The target is an endonuclease from the Microgenomates group, or possibly one domain of it: MFYTYILIGVKCPKTYVGHTNDWERRLLKHNSGYGVFTKRYGPWKIIHKEEFLTEKESIKREKYFKSAAGRRWMKKNLFENARVAER

The starting binder is a nanobody of 124 residues: QVQLVESGGGLVQAGDSLTLSCAASGRTSSTIAMGWFRQHPGKEREFVASIIVRLGITYYADSVKGRFTISRDDVKNMVYLQMNSLKPEDTAVYYCAATDSMGDFDDPNKYDYWGQGTQVTVSS

The two are predicted to dock like this:
Amino acid sequence: MFYTYILIGVKCPKTYVGHTNDWERRLLKHNSGYGVFTKRYGPWKIIHKEEFLTEKESIKREKYFKSAAGRRWMKKNLFENARVAER
Amino acid sequence: QVQLVESGGGLVQAGDSLTLSCAASGRTSSTIAMGWFRQHPGKEREFVASIIVRLGITYYADSVKGRFTISRDDVKNMVYLQMNSLKPEDTAVYYCAATDSMGDFDDPNKYDYWGQGTQVTVSS
């Protein structure tokens, strides 16, 4: 099983998009500070995760989230306060 | 599109607490983050605190961490700044701001909507 995920910094307002075959281990590594980028902008909280049968699908979705269209998707689906829009 | 009205400012003594409120109205459904900024005399606006509306994640300037708390009432569409252990250097005009843009929620240049400001004066 492969995953595409989106993280947000708990202390710094940065987002990170990645893919993995072991998202629990990957999240632990981001929050333990082993990587240069994860240490610089951590700790991290997961805000979105999608599952795929193949790595190719997960990489394609990661590329989408890193595109302008994917940023618009993230804005509308993860950040906008849809519940307030009803009135 | 989004109207912001601050309240709760005033004159207090060093060590006191004060709560600022910000009422948001208008087209708030696309609002991603709200924040508090402050402007000392003769200086540019500086970041104080922000909250990502949908996620509840909060960010603070180093100078206010542990003393100030940003919170939100989703039902009333209100954002609050609880200010504890106030110091004379906290004296400033405090502004509520909102953004529809992603990223850099600690950057005043990313905020599109601003209130008129409320004065907080902390005497020694």
């Amino acid at each position: 099983m492969f995953y595409t995920y989106i993280l947000i910094g708990v202390k710094c307002p940065k987002t990170y998009v990645g893919h993995t075959n072991d998202w629990e281990r990957r999240l632990l590594k981001h929050n333990s500070g082993y990587g240069v980028f994860t240490k610089r902008y951590g700790p991290w909280k997961i805000i979105h995760k999608e599952e795929f049968l193949t790595e190719k699908e997960s990489i394609k979705r990661e590329k989408y989230f890193k595109s302008a269209a994917g940023r618009r998707w993230m804005k509308k689906n993860l950040f906008e306060n849809a519940r307030v829009a009803e009135r | 599109q989004v109207q912001l009205v601050e309240s709760g400012g005033g004159l207090v003594q060093a060590g006191d607490s004060l709560t600022l409120s910000c009422a948001a109205s208008g087209r708030t459904s696309s609002t991603i983050a709200m924040g508090w900024f402050r402007q000392h005399p003769g200086k540019e606006r500086e970041f104080v605190a922000s909250i990502i509306v949908r996620l509840g994640i909060t960010y603070y300037a180093d100078s206010v961490k542990g003393r100030f708390t940003i919170s939100r009432d989703d039902v009333k569409n209100m954002v609050y700044l609880q200010m504890n252990s106030l110091k004379p250097e906290d004296t400033a005009v405090y502004y509520c701001a909102a953004t529809d843009s992603m990223g850099d929620f600690d950057d005043p240049n990313k905020y599109d909507y601003w209130g008129q400001g409320t004065q907080v004066t902390v005497s020694s």

On the target, the site includes a strand-and-loop stretch from Ile8 to Thr15, with Lys45 and Ile47 on another strand. It also takes in a largely helical stretch from Arg71 to Ala82, where nonpolar Met74, Leu78 and Phe79 lie among charged residues. The nanobody meets this surface with its loops CDR1, CDR2 and CDR3. Numbering is sequential along each chain and follows no antibody scheme. All structures here are computer models, and all effects on binding are predicted from them rather than measured.

The first mutant has glycine in place of Ser30, serine in place of Ile32, and leucine in place of both Ile57 and Asp104. Ser30 and Ile57 only graze the target, whereas Ile32 rests on target Lys75 and Phe79, and Asp104 forms a salt bridge with target Lys14. The combination is predicted to be deleterious. No reliable bound structure emerges, so the loss of nonpolar packing and of a charge pair is only a plausible cause.

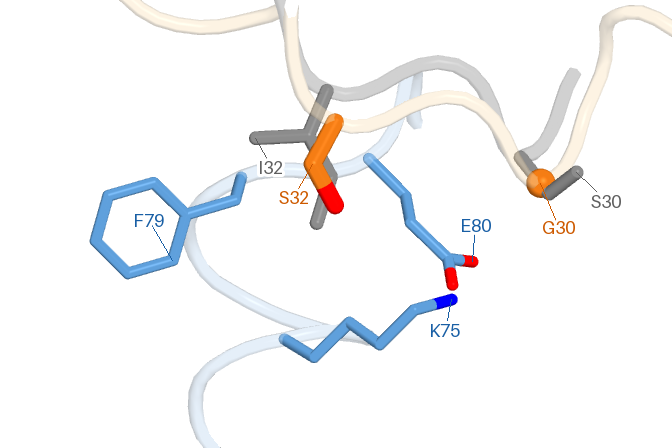
Serine in place of Ile32 and glycine in place of Ser30, with old side chains gray, new ones orange, and target Lys75, Phe79 and Glu80 blue. The close-ups each come from a single predicted structure, whose polar contacts are dashed; the description keeps to bonds found in a majority of the models.

Again from the starting design, CDR1 receives arginine in place of Ser30, which brushes target Glu80, and aspartate in place of Ile32, which lies against target Lys75 and Phe79. This mutant underperforms badly in silico and cannot be placed on the target with confidence. A carboxylate beside a phenyl ring may give up water for little return, although the arginine could share the blame.

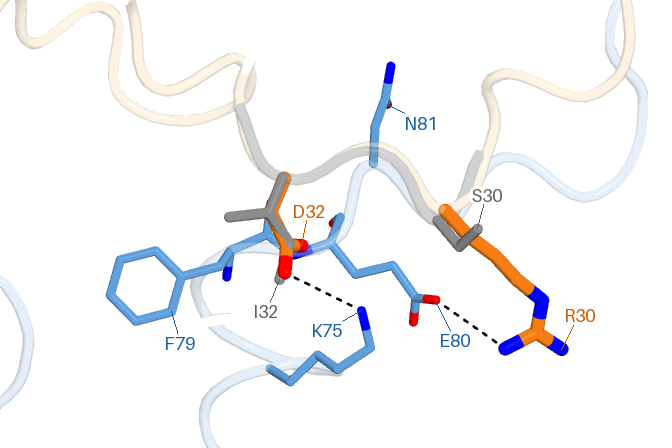
Aspartate in place of Ile32 and arginine in place of Ser30, near target Lys75, Phe79, Glu80 and Asn81.

In CDR3, the next mutant has isoleucine in place of Met102 and glutamate in place of Gly103. The methionine contacts target Met74, Lys75 and Phe79, while the glycine hardly reaches target Pro13. The pair is predicted to improve binding, and this becomes the best design so far. Ile102 keeps the helix contacts and adds target Arg71. Glu103 forms a salt bridge with that arginine and hydrogen bonds to the backbone and side chain of target Thr15. Elsewhere, binder Asp100 gains a salt bridge to target Lys75, and binder Ile32 reaches target Glu80. The glutamate plausibly helps by linking strand and helix, but the two mutations are not tested separately.

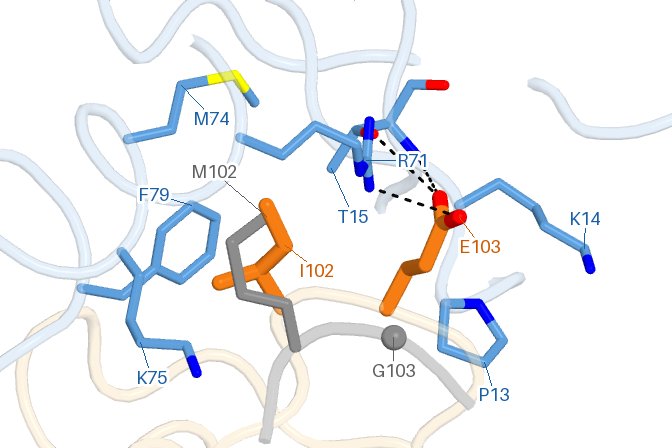
Isoleucine in place of Met102 and glutamate in place of Gly103, with target Thr15, Arg71, Met74, Lys75 and Phe79.

On this new background comes glycine in place of Ser29, a CDR1 residue that skims target Glu80 and Asn81. The mutation is predicted to be neutral and is not kept. Glycine stays at the fringe, faintly touching target Val84 as well, and binder Asp100 loses its packing against target Lys75. The serine side chain seems to contribute little.

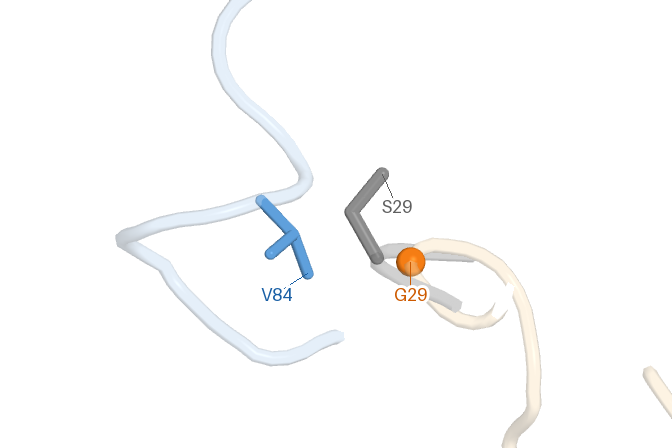
Glycine in place of Ser29, near target Val84.

Now consider tyrosine in place of Ile57, which leans on target Ile8 from CDR2. In silico this mutant performs about as well as the best design so far, and isoleucine stays. The ring retains target Ile8 and extends to target Lys45, a reminder that an added contact need not improve predicted binding.

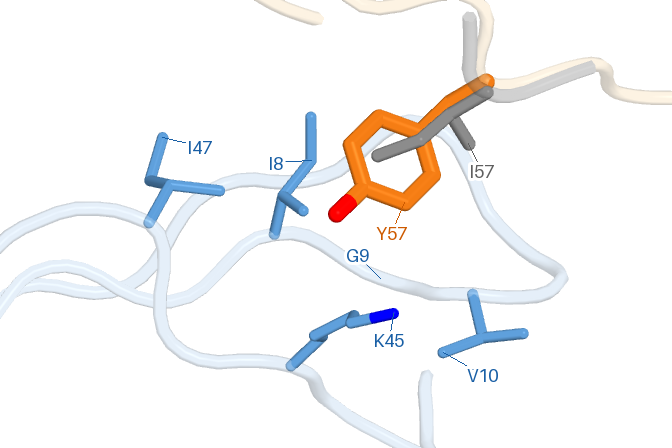
Tyrosine in place of Ile57, with target Ile8, Val10, Lys45 and Ile47.

Phenylalanine in place of Tyr59 removes just a hydroxyl from CDR2. The tyrosine lies along the target loop from Val10 to Pro13 and hydrogen bonds to the backbone of target Gly9. The change is predicted to impair binding. Phenylalanine preserves the packing but cannot make the hydrogen bond, which suggests that this bond has value of its own.

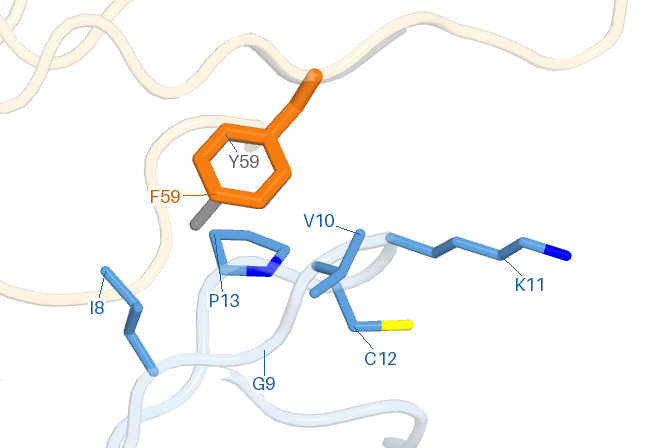
Phenylalanine in place of Tyr59, beside target residues Ile8 to Pro13.

Another single mutation puts serine in place of Phe105, whose ring sits against target Pro13. It is predicted to be beneficial and is carried forward. The serine scarcely touches the proline, while binder Glu103 now also packs against target Thr15. The contacts do not clearly explain the gain, though a smaller residue may let CDR3 settle more comfortably.

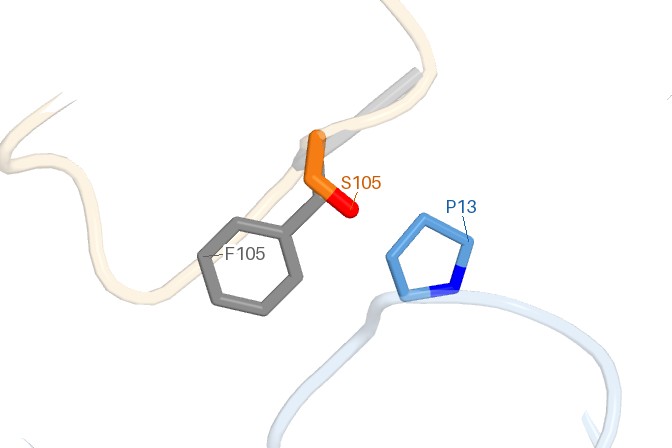
Serine in place of Phe105, beside target Pro13.

The next mutant combines valine in place of Ile32, threonine in place of Ile52, methionine in place of Ile57 and glutamine in place of Asp100. Beforehand, Ile32 touches target Lys75, Phe79 and Glu80, Ile52 touches target Phe79, and Ile57 touches target Ile8. Asp100 holds target Lys75 through a salt bridge and a backbone hydrogen bond. The mutant outperforms the best design so far in silico, and all four mutations are kept.

Val32 preserves the earlier contacts, Thr52 has no stable partner on the target, Met57 spans target Ile8 and Val10, and Gln100 hydrogen bonds to target Lys75. In addition, binder Leu55 picks up target Ile47, and Asp74 of the binder framework hydrogen bonds to target Asn81. These gains elsewhere suggest a small adjustment of the whole interface, for which no single mutation can take credit.

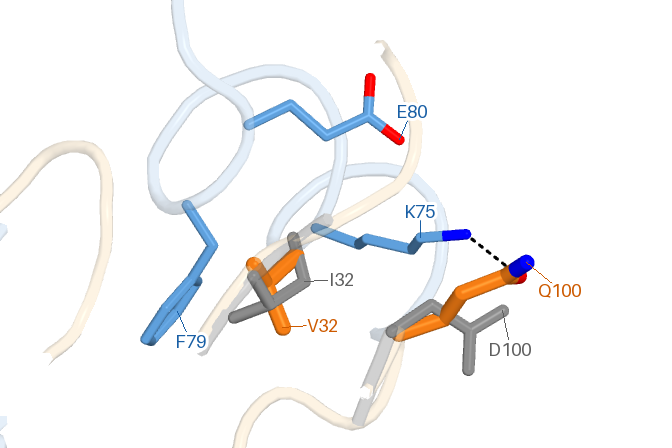
Valine in place of Ile32 and glutamine in place of Asp100, with target Lys75, Phe79 and Glu80.

All three loops change in a mutant with tyrosine in place of both Ser29 and Leu55, glycine in place of Asp104 and asparagine in place of Ser105. The serines make only glancing contacts. Leu55 nestles against target Ile47 and Phe79, and Asp104 has a backbone hydrogen bond with target Pro13 as well as its salt bridge to target Lys14. The set is predicted to be strongly deleterious.

Tyr29 reaches target Val84, Tyr55 trades target Phe79 for Leu78, and Asn105 meets target Pro13. However, Gly104 loses both interactions of the aspartate, and binder Gln100 loses its hydrogen bond to target Lys75. The new packing probably cannot make up for these losses, and glycine may also loosen the loop.

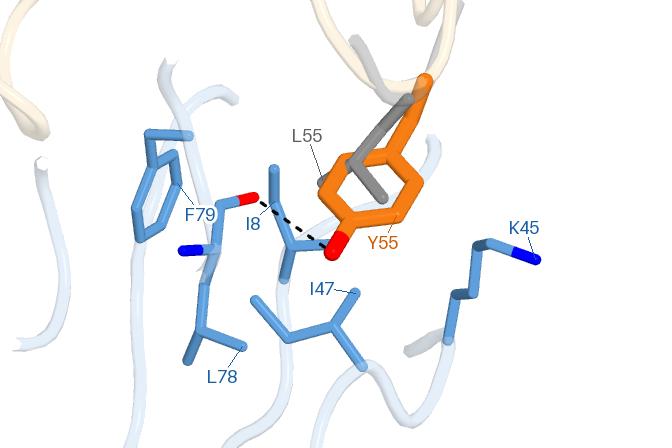
Tyrosine in place of Leu55, with target Ile8, Lys45, Ile47, Leu78 and Phe79.

A related mutant has isoleucine in place of Ser30, valine in place of Leu55, glutamate in place of Asp104 and leucine in place of Ser105. Again the serines are peripheral, Leu55 contacts target Ile47 and Phe79, and Asp104 pairs with target Lys14. In silico the mutant underperforms by a wide margin. Val55 keeps the leucine's partners, Ile30 stays at the edge and Leu105 rests on target Pro13. Glu104 retains the backbone bond but loses the salt bridge, so length may matter as well as charge. Binder Asp74 and Gln100 also lose their hydrogen bonds, and the cause may well be shared.

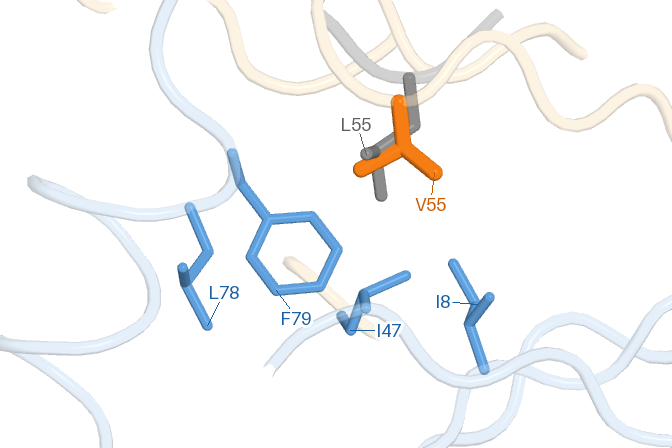
Valine in place of Leu55, with target Ile8, Ile47, Leu78 and Phe79.

Next come asparagine in place of Ser105 and tyrosine in place of Asp106. The serine grazes target Pro13, and the aspartate lies against it. Together the mutations are predicted to be harmful. Both new residues contact the proline and Tyr106 hydrogen bonds to target Lys14, but binder Ile102 loses target Arg71. Extra bulk here may disturb the rest of CDR3.

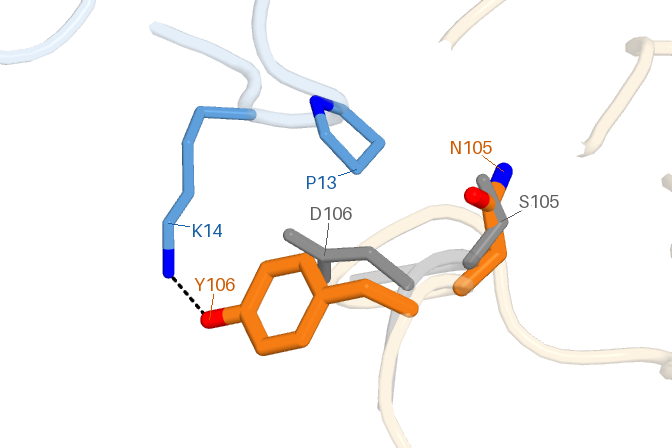
Tyrosine in place of Asp106 and asparagine in place of Ser105, beside target Pro13 and Lys14.

Glutamine in place of Glu103, together with aspartate in place of Ser105, moves a negative charge along CDR3. Glu103 touches target Lys14, hydrogen bonds to target Thr15 and pairs with target Arg71, while Ser105 just reaches target Pro13. The move is predicted to impair binding. Gln103 keeps everything except the salt bridge, and Asp105 packs against the proline. The missing charge pair is a likely cause, although the aspartate may contribute.

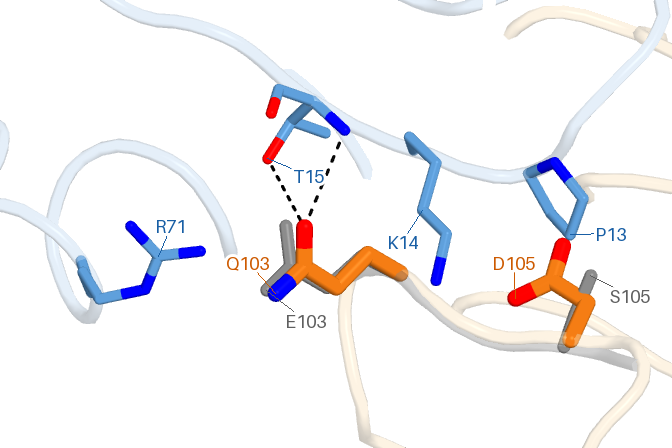
Glutamine in place of Glu103 and aspartate in place of Ser105, with target Pro13, Lys14, Thr15 and Arg71.

Back in CDR2, take leucine in place of Arg54. The arginine lies across target Leu78, Phe79 and Glu80 and hydrogen bonds to the backbone of target Asn77 and Glu80. This mutation is predicted to be deleterious. Leucine keeps the packing without the hydrogen bonds, while binder Val32 loses target Glu80 and binder Leu55 loses target Phe79. Backbone carbonyls near the end of a helix are good partners for arginine, which probably steadies the neighbouring contacts by holding them.

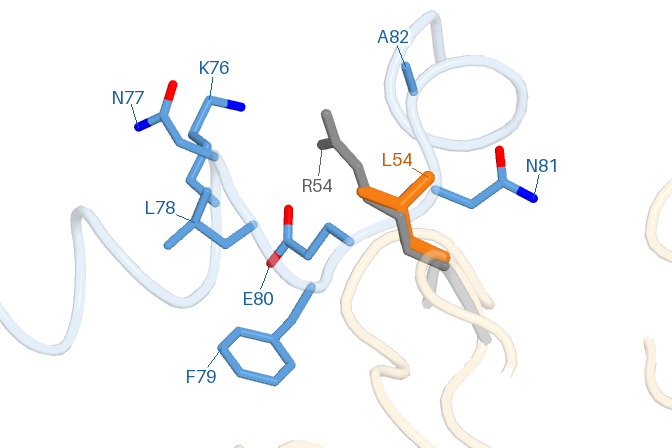
Leucine in place of Arg54, along target residues Lys76 to Ala82.

Another mutant pairs tryptophan in place of Arg54 with glutamine in place of Ile102. The arginine engages target Asn77 to Glu80, and the isoleucine sits among target Arg71, Met74, Lys75 and Phe79. The pair is predicted to be very harmful, and the modelled complex is too uncertain to read contacts from. Plausibly, tryptophan cannot reproduce the arginine's hydrogen bonds and glutamine is too polar for the helix face.

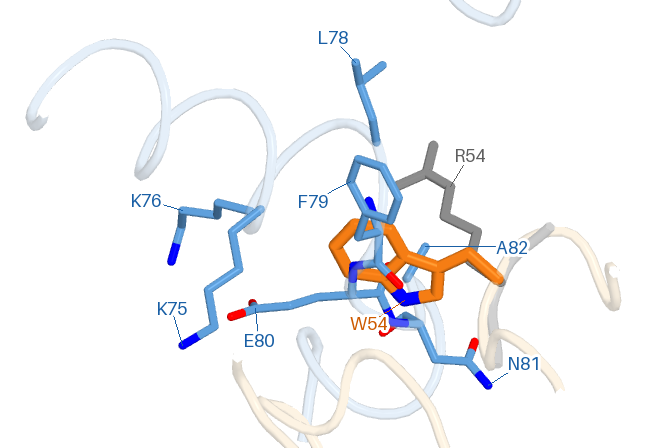
Tryptophan in place of Arg54, laid onto the earlier design's pose near target Lys75, Leu78, Phe79 and Glu80.

CDR3 then receives glutamate in place of Gln100, glycine in place of Ser101, methionine in place of Ile102 and phenylalanine in place of Ser105. Gln100 hydrogen bonds to target Lys75, Ser101 has no lasting contact, Ile102 covers the helix face and Ser105 skims target Pro13. This mutant underperforms in silico. Glu100 has a backbone hydrogen bond with target Lys75 but no salt bridge, Met102 keeps the same partners, and Phe105 returns to the proline. Binder Glu103 loses its bond to the backbone of target Thr15. Restoring Phe105 reverses an earlier predicted gain, which may explain part of the result.

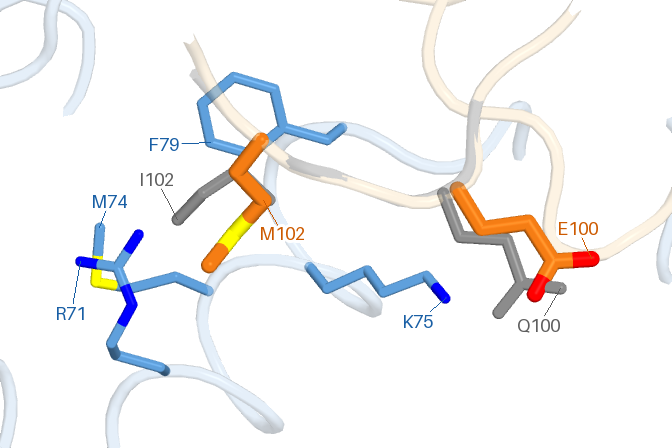
Methionine in place of Ile102 and glutamate in place of Gln100, with target Arg71, Met74, Lys75 and Phe79.

Now take arginine in place of Ser29, lysine in place of Val32, serine in place of Gln100 and isoleucine in place of Glu103. Ser29 brushes target Glu80, Val32 contacts target Lys75, Phe79 and Glu80, Gln100 bonds to that lysine, and Glu103 engages target Lys14, Thr15 and Arg71. The combination is predicted to impair binding severely, and it yields no trustworthy bound structure. Isoleucine cannot make the glutamate's polar interactions, and Lys32 may be repelled by target Lys75, but these effects cannot be separated.

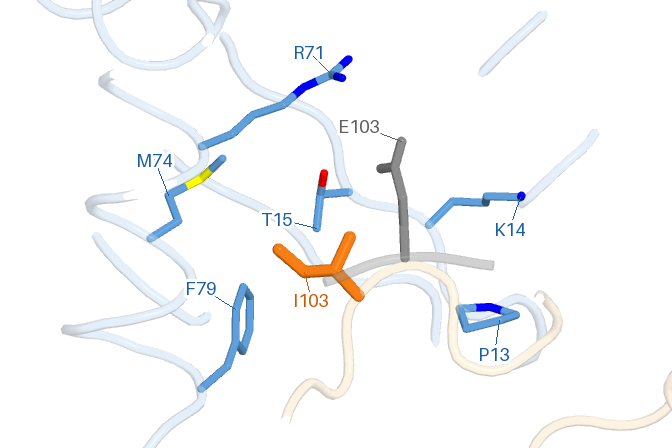
Isoleucine in place of Glu103, with target Lys14, Thr15, Arg71 and their neighbours.

Leucine in place of Ile102 shifts the branch point of the side chain that touches target Arg71, Met74, Lys75 and Phe79. The swap is predicted to be harmless but brings no gain, so isoleucine stays. Leucine reaches the same residues, although binder Val32 loses target Glu80. This patch appears to accept either shape of aliphatic side chain.

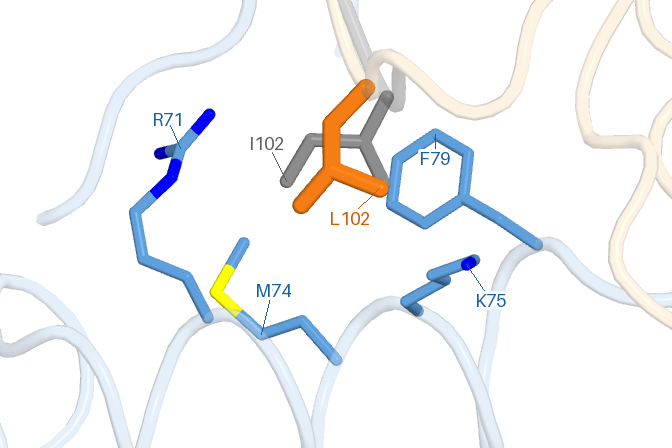
Leucine in place of Ile102, against target Arg71, Met74, Lys75 and Phe79.

The best design overall is: QVQLVESGGGLVQAGDSLTLSCAASGRTSSTVAMGWFRQHPGKEREFVASITVRLGMTYYADSVKGRFTISRDDVKNMVYLQMNSLKPEDTAVYYCAATQSIEDSDDPNKYDYWGQGTQVTVSS

It differs from the start by Val32, Thr52, Met57, Gln100, Ile102, Glu103 and Ser105. In silico it outperforms the starting nanobody by a large margin, and its interface is modelled with confidence.

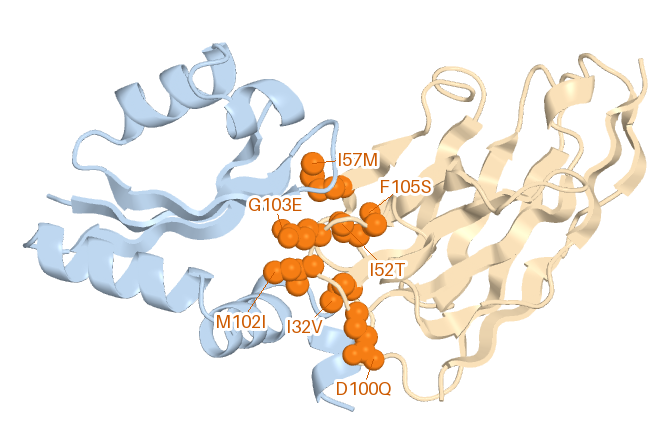
The whole final complex, with the target pale blue, the binder pale orange and the side chains that differ from the start as orange spheres.

Against this target, the predictions favor moderately sized aliphatic side chains around target Phe79: valine at binder position 32, leucine at 55, and isoleucine or leucine at 102. Around these they favor well-placed polar groups. Binder Arg54 and Tyr59 hydrogen bond to the target backbone, and single mutations support the value of both. Binder Glu103 pairs with target Arg71 and bonds to target Thr15, Asp104 pairs with target Lys14, and Gln100 bonds to target Lys75, though the evidence for these, as for positions 32 and 55, comes from combined mutations. Binder position 57, beside target Ile8, accepts more than one large side chain, while position 105 does best with a small serine.

The predictions argue against stripping the hydrogen-bonding groups from binder positions 54 and 59 or putting phenylalanine at 105. More tentatively, they argue against a charge at 32, a different size at 55, and changes that break the salt bridges at 103 and 104. They favor preserving these interactions over adding bulk near target Pro13 or at the rim of the site.